The target was Gp29 from Loessnervirus, or possibly one domain of it: MPTLMVTSSEVDASKFVGGEIIYHTDRQHYYQIINRCSGKGPNGWLEGWTYVRVKDLFGNQTAFEVDCDPDKFKMYFRPDESFDSDWSLIRAVIL

The starting design was a minibinder of 91 residues: PPRVYGFKKGNINIYIFIDGSKIRIEVYLVDPDEELELGAESRYVEGEYPIDLDDHDEVYEAAEKIAEENRDKLEEFGGFDSDFKNLDFIN

The predicted pose of the binder on its target:
């Protein structure tokens, strides 16, 4: 998929397509958006995204790789409405 | 479409990720005083089981079977519980 380098901008999860790089300010970690997903909660299904932690390979936001301990890969899920102002879009995906 | 169920019991969060016939169970030991998802000790297991995603009982039964097949790894967290029907949702 083609990509466009974006230094930082507000996140709108409804516009994700998979492959975006996002950043969480308080955690100081990068993540990559993987798949659209429905999460089951106490009040029904919530639409959102799965994602994984990635690291900035060269420190200049040009290449990212999965950031996990060898035995502890972690897949995350977050509903669309849970992406607040602590999240920033680092690299968009252009279809 | 992929789906996820999230459950909690004590200091253990349990996620069941479903994508087609692939089921992934992730288990996290979380510090109750921490709100961060990262850095928590975790384990995961995967299996394939053809299921009807709209039948929650079939989802729970498949996940329980995968959990039992991987019991040693998942029960490293001493509070792990695969009776998903009776666990509280994490949200």
């Amino acid at each position: 998929m083609p990509t466009l380098m974006v230094t930082s901008s507000e996140v709108d999860a409804s516009k994700f397509v998979g492959g975006e790089i996002i950043y969480h300010t308080d955690r100081q970690h990068y993540y990559q958006i993987i798949n659209r997903c429905s999460g089951k909660g106490p009040n029904g299904w919530l639409e959102g995204w799965t994602y994984v932690r990635v690291k900035d390979l060269f420190g200049n936001q040009t290449a990212f790789e999965v950031d996990c301990d060898p035995d502890k890969f972690k897949m995350y899920f977050r509903p669309d409405e849970s992406f607040d102002s602590d999240w920033s879009l680092i690299r968009a995906v252009i279809l | 479409p992929p789906r996820v169920y999230g459950f909690k019991k004590g200091n253990i969060n349990i996620y069941i990720f479903i994508d087609g016939s692939k089921i992934r169970i992730e288990v996290y030991l979380v510090d109750p005083d921490e709100e961060l998802e990262l850095g928590a000790e975790s384990r995961y297991v995967e299996g394939e089981y053809p299921i009807d995603l709209d039948d929650h009982d079939e989802v729970y039964e498949a996940a329980e079977k995968i959990a039992e097949e991987n019991r040693d790894k998942l029960e490293e967290f001493g509070g792990f519980d695969s009776d998903f029907k009776n666990l509280d949702f994490i949200n």

All structures and outcomes here came from computational prediction rather than measurement, and real binding may differ.

The site lay mostly on the target's β-strands. At one side, binder P2 and V4 formed backbone hydrogen bonds along target S38 to K40, while the V4 side chain rested against target C37 and F77. Binder R3, Y5 and H56 gathered around target W45, and binder F89 covered target K40 to P42. Further across, binder F17, R24, E26 and Y28 met the target stretch from F73 to M75, and a binder loop carrying L36 and E37 reached target R27. The starting design served as the first lead, and every replacement below was made in the binder.

The F17Q mutant was a poorer predicted binder than the start. F17, in the second strand, had lain against target M75, a good pairing of an aromatic ring with a flexible, nonpolar side chain. With glutamine, the binder could not be placed reliably on the target. A polar amide was probably a poor substitute for that hydrophobic surface.

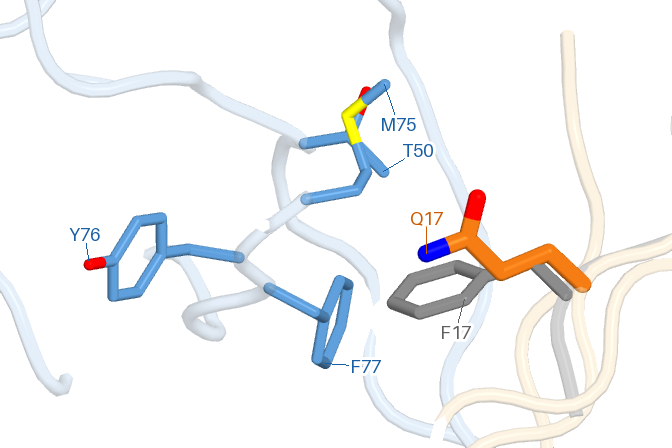
F17Q is overlaid on the earlier pose, with the old side chain in gray, the new one in orange, and target T50, M75, Y76 and F77 in blue. Only one of the repeated predictions is pictured each time, with dashes for its possible hydrogen bonds; the discussion ignores those that don't recur across predictions.

P2K reduced predicted binding. In the loop before the first strand, P2 had touched target C37 and made a backbone hydrogen bond with target S38. The lysine mutant gave no dependable pose, so its contacts could not show what lay behind the loss.

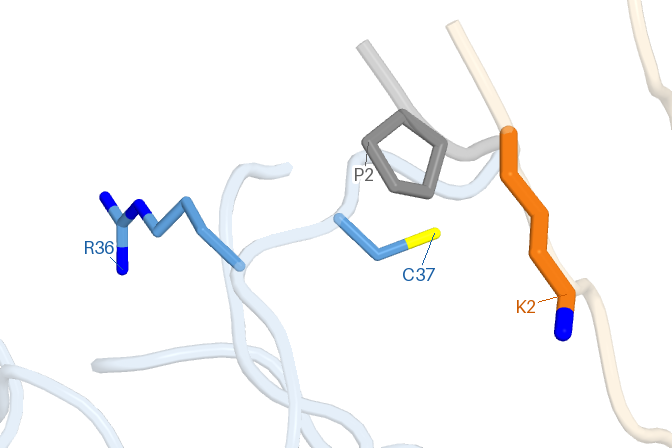
P2K is shown beside target R36 and C37.

With E37R, predicted affinity decreased. This loop glutamate had formed a salt bridge with target R27, leaned on target Y76 and hydrogen-bonded through its backbone to target K74. The mutant's placement was uncertain, but reversing the charge plausibly turned an attraction to R27 into a repulsion.

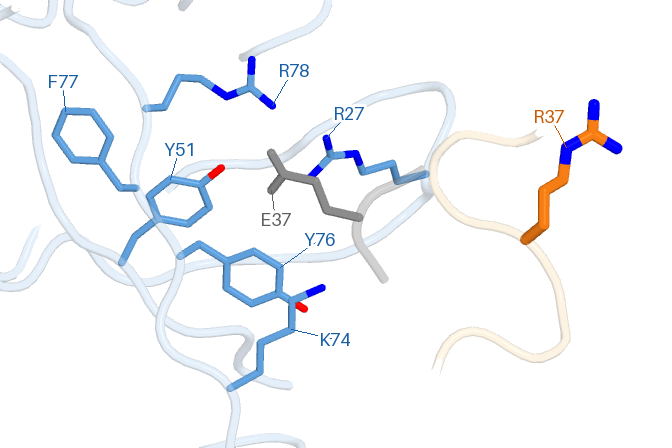
E37R is overlaid on the earlier pose near target R27, K74 and Y76.

H56E brought a large predicted gain. The histidine, in the first helix, had rested against target W45, whereas the glutamate formed a salt bridge with target K40. Histidine is mostly uncharged at neutral pH, so a carboxylate paired with the lysine was likely worth more than the ring contact it displaced. This mutant became the current lead.

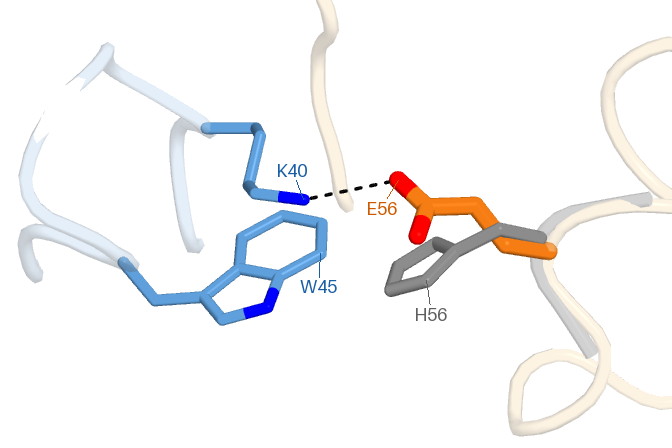
H56E is shown with target K40 and W45.

Adding G6M improved predicted binding. Glycine in the first strand had only grazed target K40, but methionine reached target G39 and F77. Elsewhere, binder E37 lost its backbone hydrogen bond to target K74, and binder L38 lost its packing against target R27. The new nonpolar contact apparently outweighed these losses, and methionine may also have steadied the strand, since glycine favors β-structure poorly. G6M was kept alongside H56E.

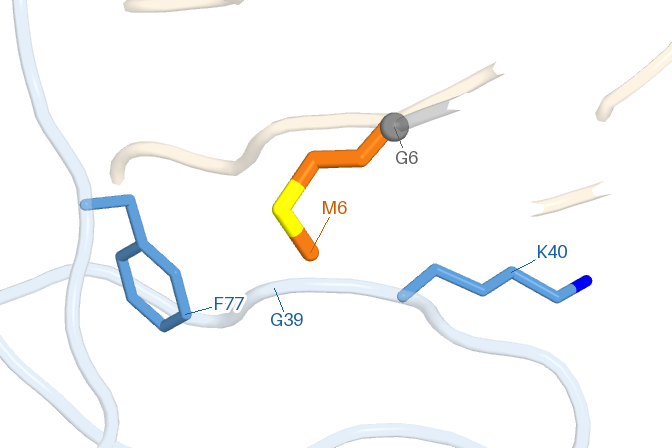
G6M appears next to target G39, K40 and F77.

R24P was predicted to destabilize the complex greatly. R24, in the third strand, had lain against the ring of target F73, and no reliable arrangement emerged for the mutant. Proline lacks the backbone NH used in strand pairing and restricts the backbone's angles, so it may have disturbed the binder's sheet as well as removing a contact.

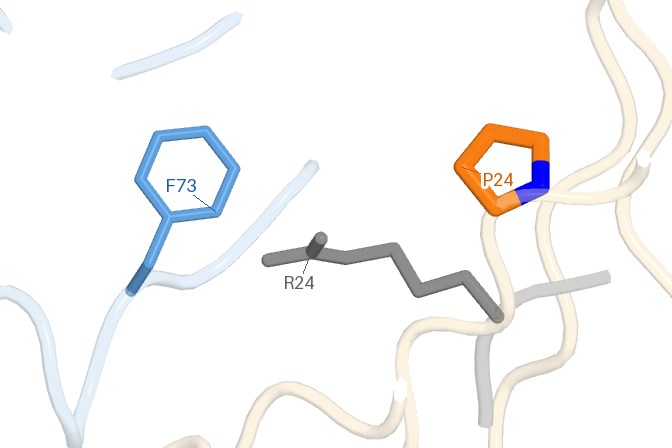
R24P is superimposed on the earlier pose beside target F73.

D19R left predicted binding essentially unchanged. Both aspartate and arginine at this second-strand position only brushed target N35, which suggested a peripheral position tolerant of either charge. Binder E35 picked up packing and a salt bridge with target R27, without evident benefit. The replacement was not carried forward.

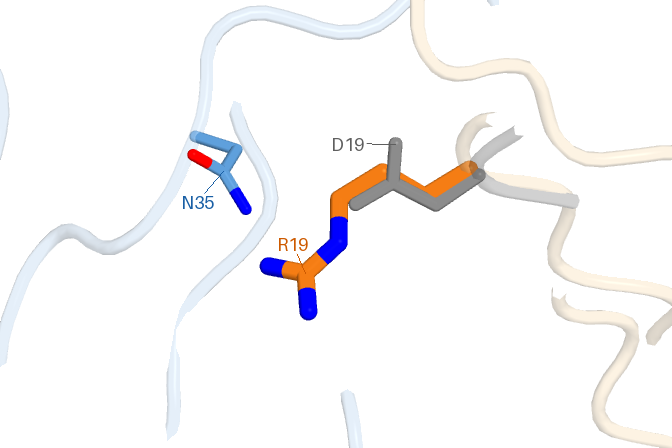
D19R is shown near target N35.

The V4L mutant showed a predicted loss. Leucine preserved the first strand's backbone hydrogen bonds with target S38 and K40 and still touched target F77, but it gave up valine's contact with target C37. Valine branches at its β-carbon, close to the backbone, while leucine branches one carbon further out. Shape therefore seemed to matter here, even between hydrophobic residues.

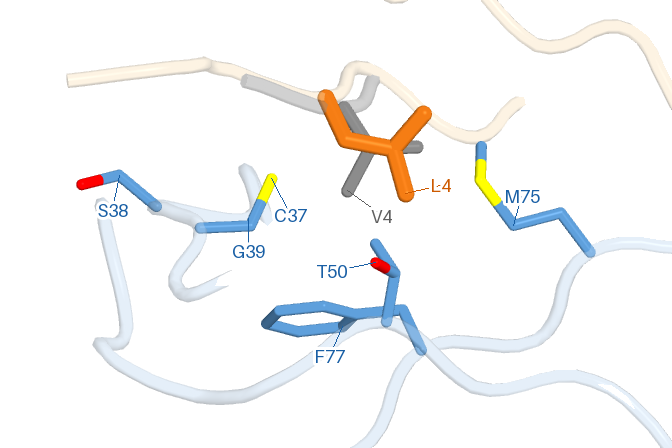
V4L is shown among target C37, S38, G39, T50, M75 and F77.

Together, L38E and G39D increased predicted affinity. Both loop positions had made only glancing contact with the target in the current lead. E38 now formed salt bridges with target R27 and R53, hydrogen-bonded to target Y31, and settled against target Y31 and Y76, while its backbone bonded to target K74. D39 also formed a salt bridge with R53. Beyond the loop, binder F17 gained contact with target Y76, and binder Y44 with target K72.

Carboxylates suit a patch of arginines and tyrosines, which offers both positive charge and hydrogen bond donors. That match probably explained the result, although neither replacement could be credited separately. Both joined H56E and G6M in the current lead.

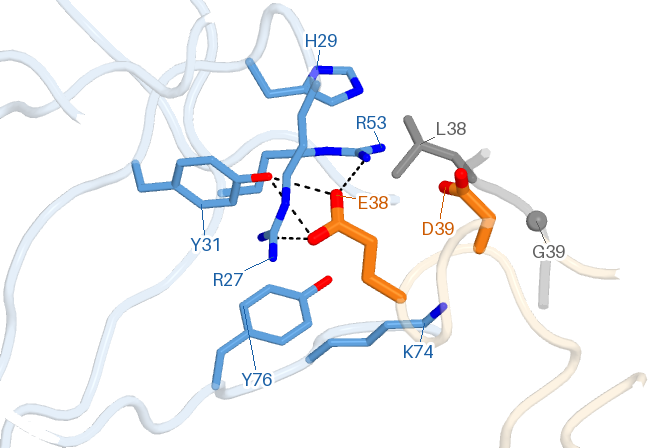
L38E and G39D are shown with target R27, H29, Y31, R53, K74 and Y76, with the old binder laid onto the new pose.

V4D sharply reduced predicted binding. Valine had sat against target C37 and F77, and with aspartate the binder's position on the target became uncertain. A carboxylate is costly to remove from water unless it finds polar partners, and these largely nonpolar neighbors presumably offered none. Negative charge thus had to be judged by its local surroundings.

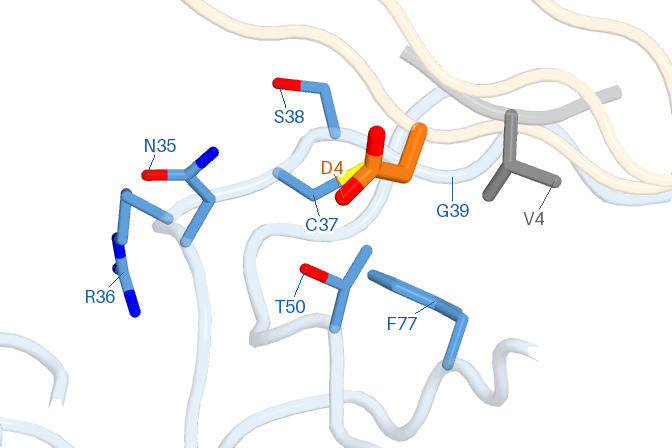
V4D is overlaid on the earlier pose near target C37, S38, G39 and F77.

V4F gave a much poorer predicted binder. Phenylalanine retained the backbone bonds to target S38 and K40 and contacted target M75, Y76 and F77, but no longer C37. Meanwhile, binder F17 lost its own contacts with M75 and Y76, suggesting that the new ring competed with it for the same surface. Added packing between binder E38 and target R53 did not compensate.

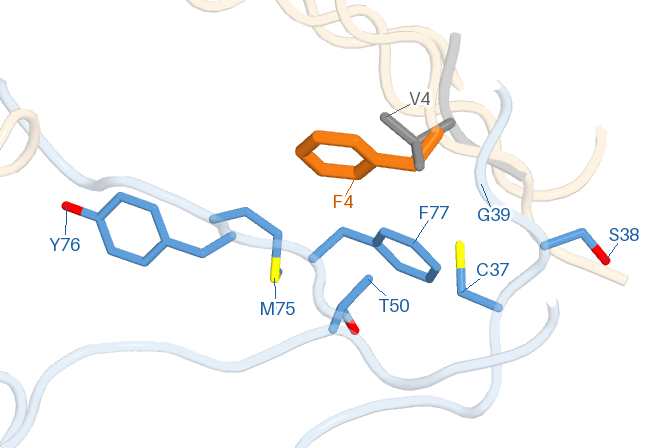
V4F is shown with target C37, M75, Y76 and F77.

V4L, tried again on the lead that now carried E38 and D39, caused a large predicted loss. As before, leucine kept the backbone bonds and the contact with target F77 while losing target C37. Binder P2 also came away from C37, binder F17 from target Y76, and binder R24 lost a hydrogen bond to the backbone of target F73. Although binder E38 gained contact with target H29 and a hydrogen bond to Y76, the longer side chain seemed to unsettle the surrounding fit.

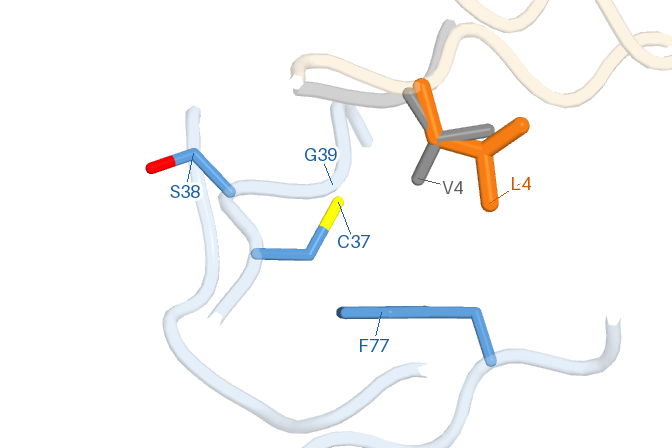
V4L appears beside target C37, S38, G39 and F77.

Predicted affinity decreased with Y44P. The tyrosine, in the fourth strand, had lain across target K72 and F73, whereas proline touched target D71 and K72. Binder L36 also lost contact with target R27. The cost may have come from giving up the aromatic contact with F73, from putting proline in a strand, or from both.

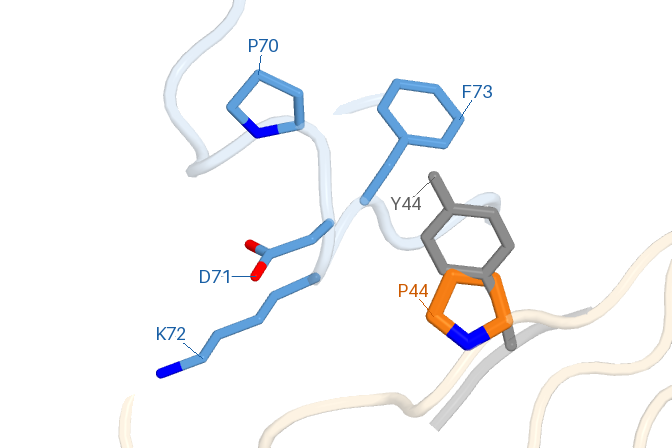
Y44P is shown alongside target P70, D71, K72 and F73.

The double mutant carrying V4S and I90L was a far poorer predicted binder, and it could not be positioned with confidence. V4 had been closely fitted against target C37 and F77, while I90, in the terminal loop, had only skimmed target G41 and P42. Serine, being small and polar, was the likelier cause, but the paired replacements did not separate the two effects.

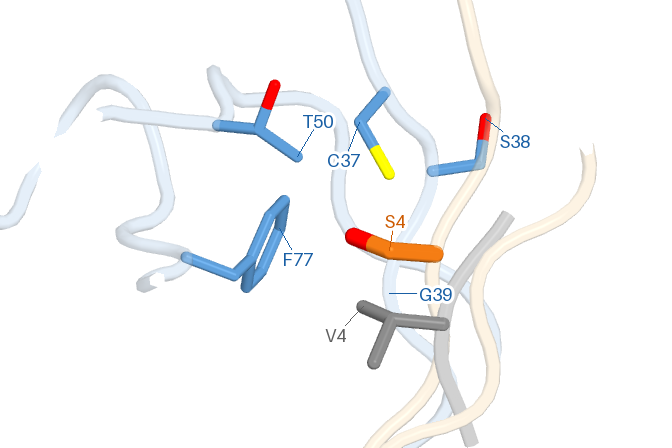
V4S is superimposed on the earlier pose with target C37, S38, G39, T50 and F77.

With P2E, predicted affinity stayed about the same. Glutamate maintained the backbone hydrogen bond with target S38 but lost proline's contact with target C37, while binder P1 gained contacts with target T50 and M75. A backbone bond needs no particular side chain, which may explain the tolerance. The current lead kept its proline.

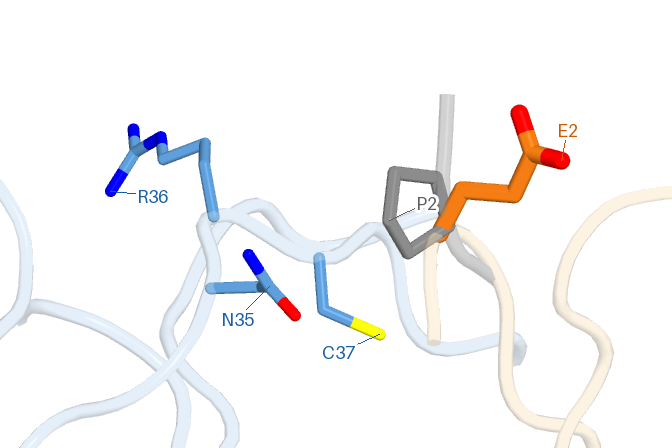
P2E is shown near target N35, R36 and C37.

V4K led to a steep drop in predicted affinity. In place of valine's packing against target C37 and F77, there was no trustworthy pose to inspect. Lysine is both long and charged, so it probably combined the poor fit of the larger side chains with the burial cost of aspartate.

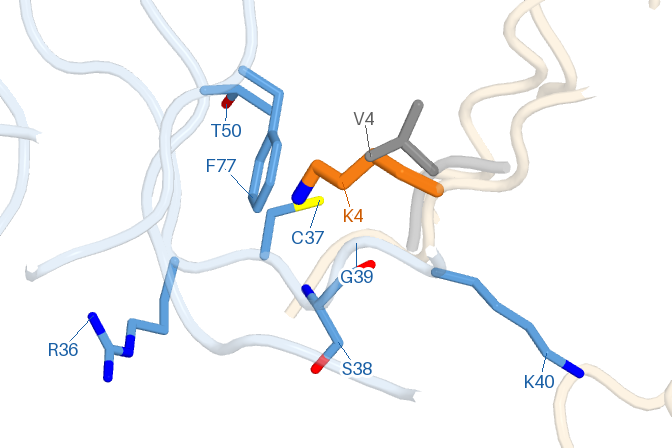
V4K is overlaid on the earlier pose among target C37, S38, K40 and F77.

P2K, repeated on the current lead, made no appreciable difference to predicted binding and was not kept. Like glutamate, lysine held the backbone bond with target S38 and gave up target C37, and binder Y44 also lost contact with target K72. The same replacement had been a predicted loss in the starting design. Perhaps the interactions acquired since then made the complex less sensitive at this position, though the contacts did not establish that.

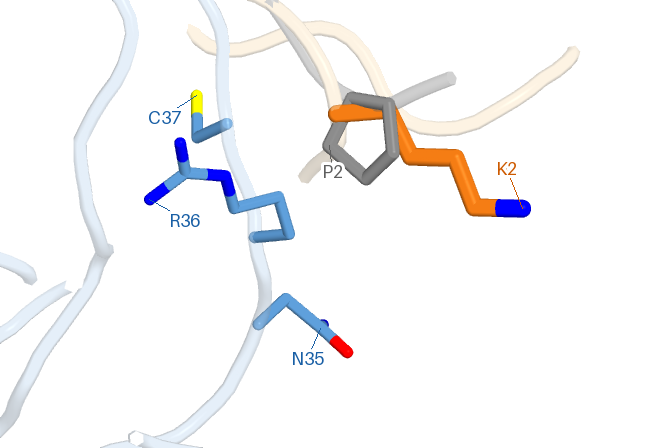
P2K appears with target N35, R36 and C37.

R43K was about neutral for predicted binding. This fourth-strand arginine had been near the like charge of target K72 at the start, but it had no persistent target contact in the current lead, and neither did lysine. Binder Y44 gained a hydrogen bond to the backbone of target P70. Exchanging one positive residue for another apparently mattered little here, and R43 stayed.

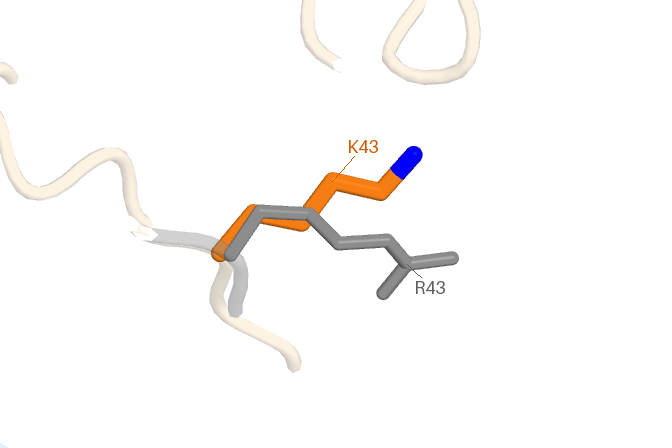
R43K is shown with no target residue close enough to be drawn.

Combining R3L with R24P greatly reduced predicted binding and left no credible pose. R3, in the first strand, had rested on target W45, while R24 had both packed against target F73 and hydrogen-bonded to its backbone. R24P alone had already caused a large predicted loss in an earlier lead, so it could have accounted for this result. The effect of R3L remained unknown.

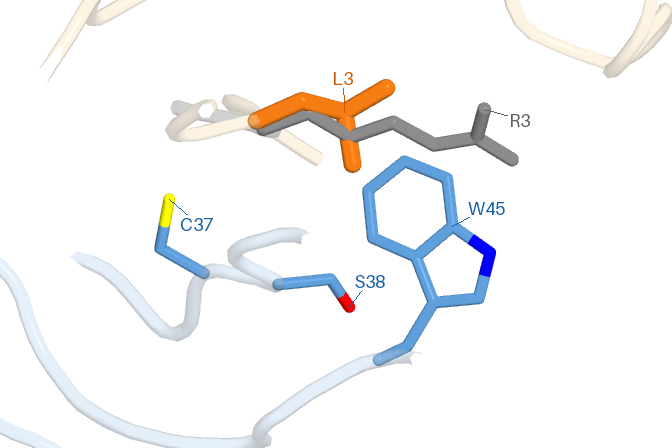
R3L is shown beside target C37, S38 and W45.

The best design overall carried G6M, L38E, G39D and H56E, and was a far better predicted binder than the start, with a confidently modelled interface: PPRVYMFKKGNINIYIFIDGSKIRIEVYLVDPDEELEEDAESRYVEGEYPIDLDDEDEVYEAAEKIAEENRDKLEEFGGFDSDFKNLDFIN

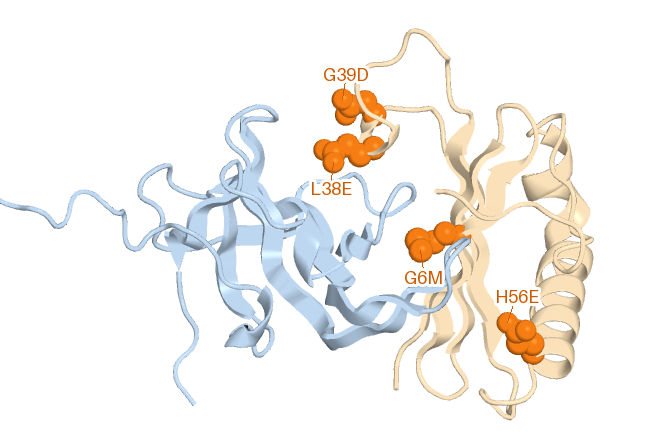
The whole final complex is shown with the target in pale blue, the binder in pale orange, and the side chains that differ from the start as orange spheres.

For this target, the predictions favored a binder strand hydrogen-bonded along target S38 to K40, with well-fitted nonpolar side chains facing target C37 and F77. Binder position 4 was the most demanding of those explored: compact, β-branched valine outperformed every larger, polar or charged residue tried. Methionine was preferred to glycine at position 6, where it reached target F77, and phenylalanine to glutamine at position 17, against target M75.

Around that core, the predictions favored acidic side chains facing the target's basic ones: glutamate at binder position 56 for target K40, and the binder pair E38 and D39 for the patch around target R27 and R53. Binder positions 19 and 43 tolerated the replacements tried, as did position 2 once the rest of the interface had been extended. The changes to avoid were extra bulk or polarity at position 4, a positive charge at position 37, and proline at strand positions 24 and 44, where arginine and tyrosine lay against target F73.